# Nanobody substitutions at an acyl carrier protein interface

The target was an acyl carrier protein from the Bacteroidota/Chlorobiota group.

Target sequence: MEDKFIDALKEALEMEDQEINFDDNFRDYDTWDSLSRLSLIAVLDSEFDVQIEDAKFAKLITVRDLYNAVVPTE

Starting nanobody, numbered sequentially along the chain: QVQLVESGGGLVQAGGSLRLSCTASGRTFNRRQMAWFRQAPGKEREFLATVFWRTGRAYYMDSVKGRFTISRDKGKNTVYLQMDSLKPEDTAVYYCTARVDRRAGSLYWGQGTQVTVSS

In silico complex, binder last:
């Protein structure tokens, strides 16, 4: 679950050799731009079958917020 | 410092196929990621697919999943978009883009190639 999510996020943002902390603001990452945003949406859809609406995505701040939007809790 | 040149556009009948190419030149370092977008008249630019340069892994938006395939040839500094089962609604100018640096804002865009799908 978490490992698969972290791997997906690292690939989309090209951060494979870096640590990701769930409290990070993902928009502060060096690779964050319009392409990485769109790539992340496509990667998450492919890996988790989840399509996050633009309005909902705009409200997500931390990696934890993103994880909770992608991997539903019960 | 990077120039992208698209080719392979043209007129094709519905149900047909086209293969677009995008070749990068002027590079002095590794490409990180390449992608295809399109823009139909009167519509917003639409993201279609991306490929990560190191791994070759590709990802697609639902509108083209199963019909389009993005791939890359590292030796030729080229990304391809194989478009199958084309529909009139695929008519657009197709643009490639490349990220050549890990930093935000380092995207390069090609001039676009016209694809027209007749019914």
């Amino acid at each position: 679950m978490e490992d698969k999510f972290i791997d997906a996020l690292k690939e989309a943002l090209e951060m494979e050799d870096q640590e990701i902390n769930f409290d990070d603001n993902f928009r502060d990452y060096d690779t964050w731009d319009s392409l990485s945003r769109l790539s992340l949406i496509a990667v998450l859809d492919s890996e988790f079958d989840v399509q996050i609406e633009d309005a909902k995505f705009a409200k997500l701040i931390t990696v934890r917020d993103l994880y909770n939007a992608v991997v539903p809790t019960e | 410092q990077v120039q992208l040149v698209e080719s392979g556009g043209g007129l094709v009948q519905a149900g047909g196929s086209l293969r677009l190419s995008c070749t990068a030149s002027g590079r002095t370092f590794n490409r990180r990621q390449m992608a295809w977008f399109r823009q139909a008249p009167g519509k917003e630019r639409e993201f279609l697919a991306t490929v990560f340069w190191r791994t070759g892994r590709a990802y697609y938006m639902d509108s083209v999943k199963g019909r389009f395939t993005i791939s890359r040839d590292k030796g030729k500094n080229t990304v391809y978009l194989q478009m199958d089962s084309l529909k009139p609604e695929d008519t657009a100018v197709y643009y490639c883009t490349a990220r050549v640096d890990r930093r935000a804002g380092s995207l390069y865009w090609g001039q676009g190639t016209q694809v027209t799908v007749s019914s």

All structures and effects on binding were predicted from modelled interfaces, and none was measured.

## CDR2 near the target's E11 and A12

The binder was changed by F52Y and R57H, and what followed for predicted binding was enhancement. In CDR2, Y52 kept the ring contacts with the target's E11, A12 and E14 and added a hydrogen bond to the A12 backbone, plausibly through its hydroxyl. H57 exchanged salt bridges to E11 and E47 for a hydrogen bond to E11, and the binder's F47 gained contact with the target's S39. Neither substitution could be credited alone. This mutant became the incumbent, the best design so far.

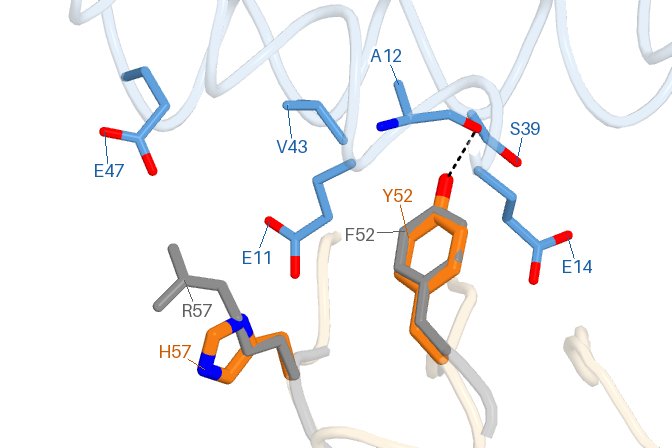
F52Y and R57H near the target's E11, A12, E14 and E47, with old side chains in gray, new ones in orange and target residues in blue. Dashes in these pictures mark polar contacts in a single prediction; the discussion ignores those that don't recur across predictions.

## CDR1 and CDR3 around the target's D33

The model suggested that R31I with R99N left affinity about where it was. Position 31 in CDR1 made no stable contact either way. In CDR3, N99 replaced salt bridges to the target's E14 and D33 with a hydrogen bond to D33. The binder's A104 lost its backbone bond to D30, while its A35 and T50 gained contact with L35 and S39, so gains and losses may have cancelled. The incumbent was retained.

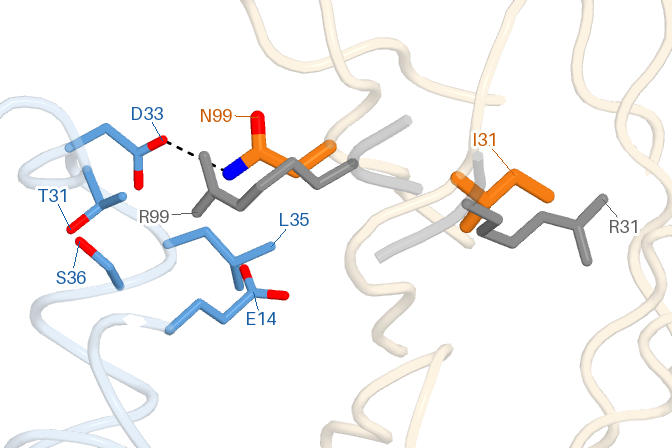
R99N and R31I, with the target's E14, T31 and D33.

When S106D was made, the binder was predicted to bind about equally well. Neither serine nor aspartate at this CDR3 position engaged the target steadily, and the substitution was not adopted.

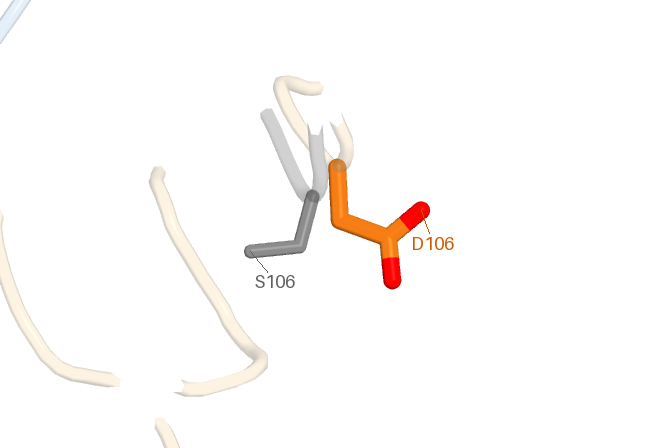
S106D, with no target residue close enough to draw.

## CDR2 and CDR1 along the target's helices and E14 loop

Y52W and R103H were introduced together, and a large impairment of predicted binding followed. W52 still lay against the target's E11, A12 and E14 and reached S39, but the bond to the A12 backbone disappeared, as did the contact between the binder's F47 and S39. Position 103 in CDR3 only grazed D30 with either residue, making the bulkier ring at 52 the likelier cause.

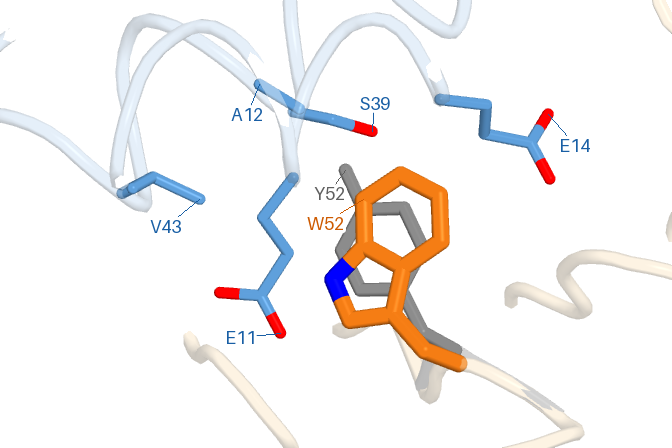
Y52W beside the target's E11, A12, E14 and S39.

Modelling indicated that the CDR2 pair R54T and Y59Q left affinity far lower than before. No reliable binding arrangement emerged. R54 had only brushed the target's E16, whereas Y59 had hydrogen-bonded to E11 and covered the helical residues A42, V43 and S46. Losing that broad aromatic surface was the more plausible explanation.

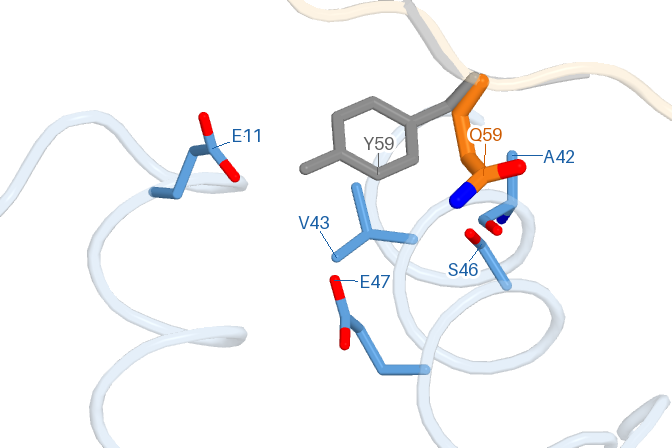
Y59Q laid onto the earlier design's pose, near the target's E11, A42, V43 and S46.

With Y52R and R54V, the binder was expected to bind much worse. R52 formed a salt bridge to the target's E16 and a hydrogen bond to the E11 backbone but abandoned A12, and V54 made no lasting contact. The binder's F47 also left L35 and S39. Complementary charge apparently could not make up for the lost packing.

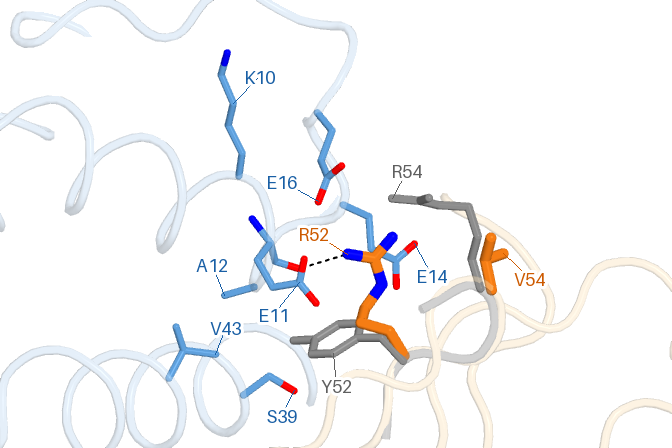
Y52R and R54V near the target's E11, A12, E14 and E16.

CDR1 was altered by R32N and Q33W, and predicted binding was severely impaired. N32 largely withdrew from the target's E14. Q33 had touched L35 and hydrogen-bonded to S39; W33 spread across A12, E14, L35, S39 and V43 and bonded to the E11 and A12 backbone. The binder's R31 and Y52 gained links to E16, but its framework residues F37 and F47 lost L35. The new contacts may have come at the cost of that hydrophobic seating and of the arginine at 32.

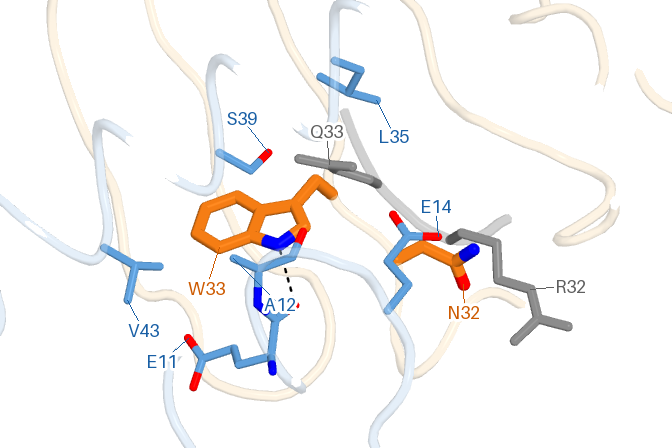
Q33W and R32N near the target's A12, E14, L35 and S39.

## Loop positions facing E11, E14 and D33

According to the model, T55H with R99I left affinity much lower. H55 in CDR2 lost the threonine's marginal contact with the target's E11. I99 rested against L35 but could not pair with E14 or D33. The binder's R102 took up a salt bridge to E14, while its A104 lost the bond to D30. A nonpolar residue at 99 may have left D33 poorly partnered, although this substitution was not isolated.

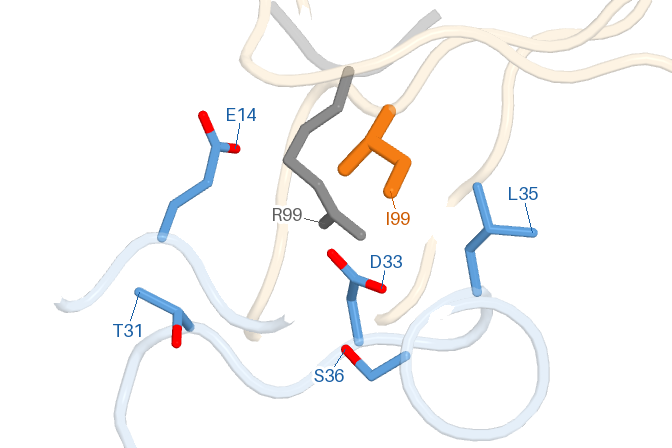
R99I near the target's E14, D33 and L35.

When R31I was made alone, the binder was predicted to bind better. Neither residue held a steady contact with the target, so the contacts did not explain the gain. The mutant became the incumbent.

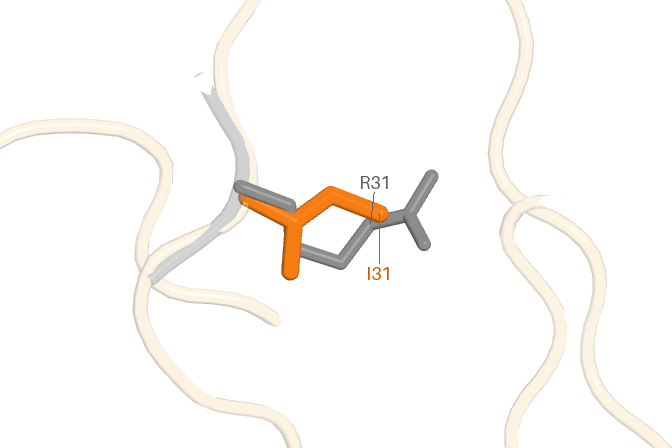
R31I, with no target residue close enough to draw.

The next mutant carried Y59V and R99L, and what followed in the prediction was a large loss of binding. The complex could not be placed with confidence. Valine could not reproduce the reach or hydroxyl of Y59, and leucine offered no partner for the target's E14 and D33. Either loss could have been responsible.

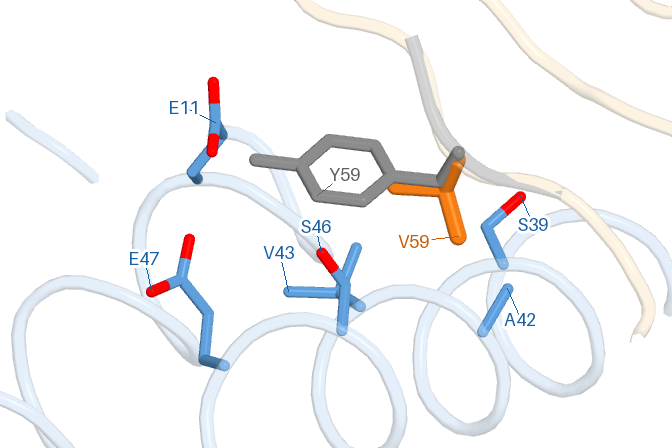
Y59V laid onto the earlier design's pose, near the target's E11, A42, V43 and S46.

The model suggested that S106D, now in the I31 background, left affinity essentially unchanged. Position 106 again formed no persistent contact, and the incumbent stood.

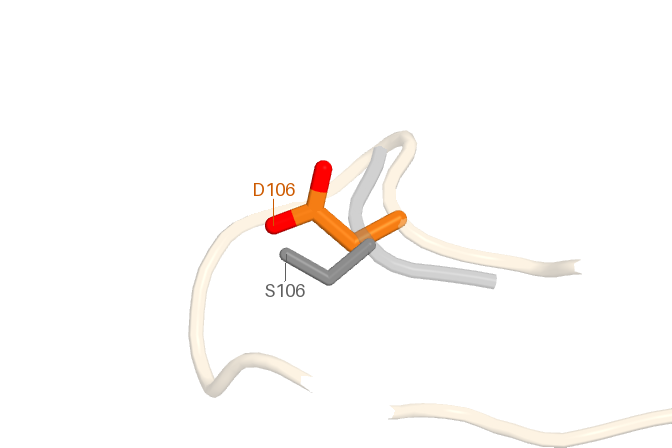
S106D, with no target residue within drawing range.

If Y52N was made, the binder was computed to bind far worse. N52 hydrogen-bonded to the target's E11 and E16 but lost the packing on A12 and E14 and the bond to the A12 backbone. The binder's R32 also lost a salt bridge to E14, and its Y59 the hydrogen bond to E11. This single substitution implied that a small polar group could not replace the tyrosine, even when it found new partners.

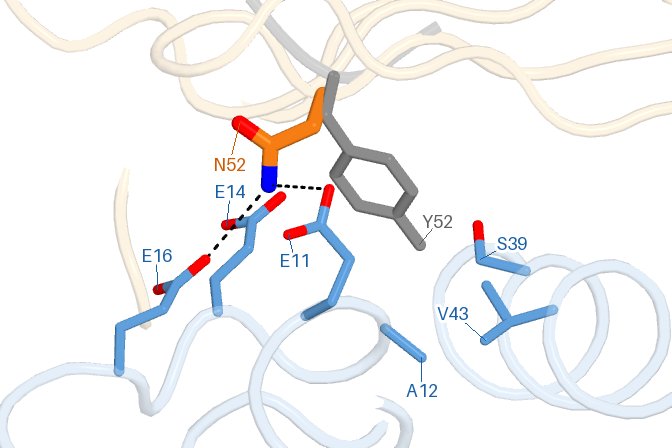
Y52N near the target's E11, A12, E14 and E16.

## CDR3 and its neighbours in CDR1 and CDR2

The binder was changed by R99N and S106D together, and predicted binding was enhanced. N99 gave up the arginine's salt bridges, instead hydrogen-bonding to and resting against the target's D33. The binder's R32 gained a salt bridge to D33, along with packing and a backbone hydrogen bond at T31. Contacts were lost between the binder's F37 and L35, F47 and S39, and Y52 and E11.

The shorter residue at 99 may have made room for R32. However, R99N had brought no gain alongside R31I, and S106D none alone, so the benefit appeared to need the combination. D106 still made no steady target contact, leaving its role unexplained. This mutant became the incumbent.

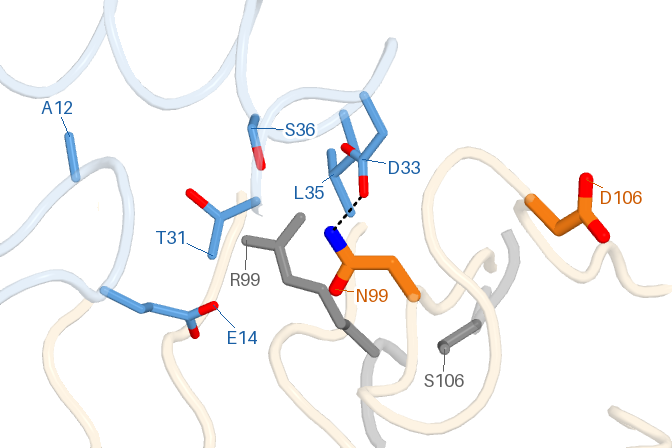
R99N and S106D, with the target's E14, T31, D33 and S36.

Modelling indicated that Y59W with L107S left affinity far below the incumbent's. W59 touched the target's E11, V43, S46 and E47 but lost the hydrogen bond to E11 and the contact with A42. In CDR3, S107 lost the leucine's hydrophobic contact with L35. Both losses could have contributed.

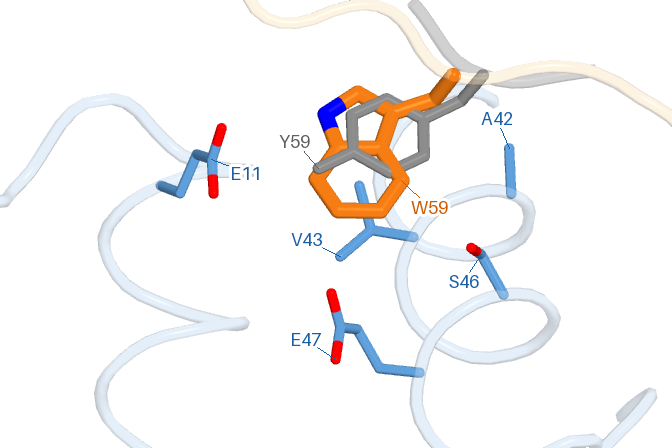
Y59W near the target's E11, A42, V43, S46 and E47.

With the reversions Y52F and N99R, the binder was expected to bind worse. F52 retained ring packing but had no hydroxyl to offer the target's A12 backbone. R99 recovered its salt bridges to E14 and D33, while the binder's R32 lost T31 and D33, suggesting that the arginines competed for this acidic loop.

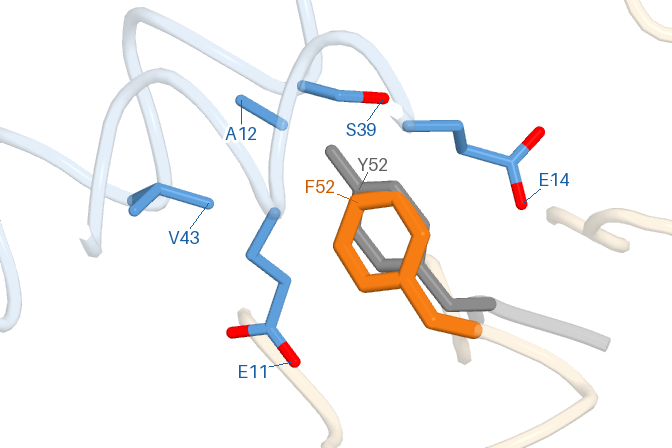
Y52F near the target's E11, A12, E14 and V43.

Another mutant combined H57R and N99R, and the predicted consequence was impairment. R57 again formed salt bridges to the target's E11 and E47, and R99 to E14 and D33, but the binder's R32 once more lost T31 and D33. That shared loss pointed to position 99, although neither mutant separated it from the accompanying reversion.

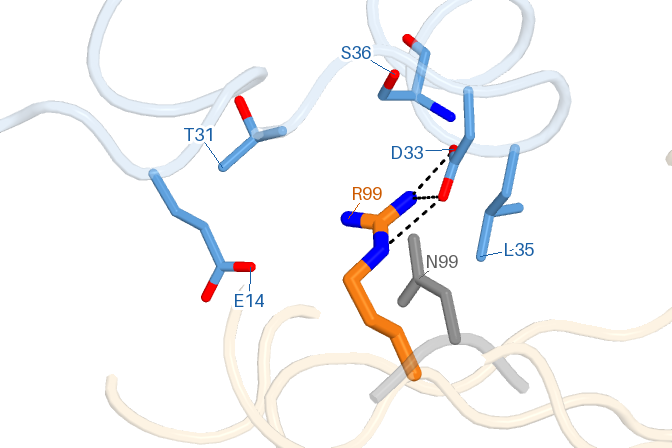
N99R near the target's E14, T31 and D33.

## Position 32 at the target's acidic loops

The model suggested that R32F with L107P left affinity much lower than before. R32 had formed salt bridges to the target's E14 and D33 and hydrogen bonds to S36 and the T31 backbone, whereas F32 merely leaned on E14. P107 preserved contact with L35, so the lost polar network was the likelier cause, though proline could also have strained CDR3.

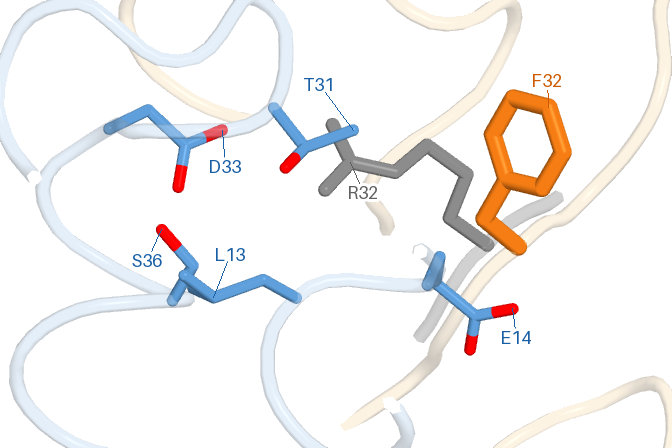
R32F near the target's E14, T31, D33 and S36.

When R32V was made alone, the binder was predicted to bind far worse. V32 kept only packing against the target's E14. The binder's N99 lost its hydrogen bond to D33, and its A35 and T50 lost L35 and S39. Packing regained by F37, F47 and Y52 did not compensate, suggesting that the long, charged side chain organised this region.

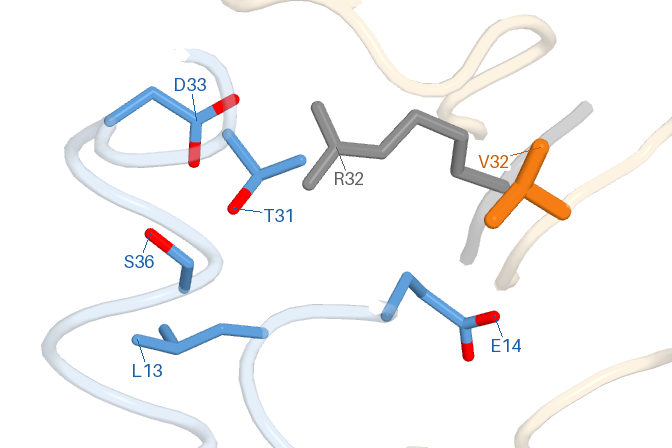
R32V near the target's E14, T31, D33 and S36.

## The complex and the target's preferences

The best design overall carried R31I, F52Y, R57H, R99N and S106D. Its interface was modelled with confidence, and it was predicted to bind far better than the starting nanobody.

Final sequence: QVQLVESGGGLVQAGGSLRLSCTASGRTFNIRQMAWFRQAPGKEREFLATVYWRTGHAYYMDSVKGRFTISRDKGKNTVYLQMDSLKPEDTAVYYCTANVDRRAGDLYWGQGTQVTVSS

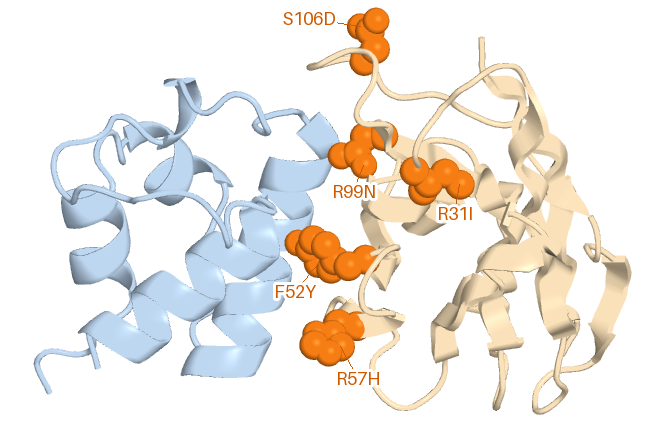
The whole final complex, with the target in pale blue, the binder in pale orange and side chains differing from the start as orange spheres.

The predictions favored an arginine at binder position 32, spanning the target's E14 and D33, supported by a small polar asparagine at 99. They favored tyrosine at 52, against A12 and its backbone, and at 59, across E11, A42, V43 and S46, with H57 also bonding to E11. The preferences at 57, 59 and 99 rested on combined substitutions, and those for I31 and D106 had no explanation in direct contacts.

Around this core, the favored design covered the target's L35 and L38 with the nonpolar A35, L107, F37 and F47, hydrogen-bonded Q33 to S39, and paired R54 with E16 and K65 with D45. The predictions argued against removing the arginine at 32, replacing either tyrosine even with tryptophan, and, less directly, placing a hydrophobic residue at 99. Although the target was acidic, they favored well-placed positive charge over simply adding more of it.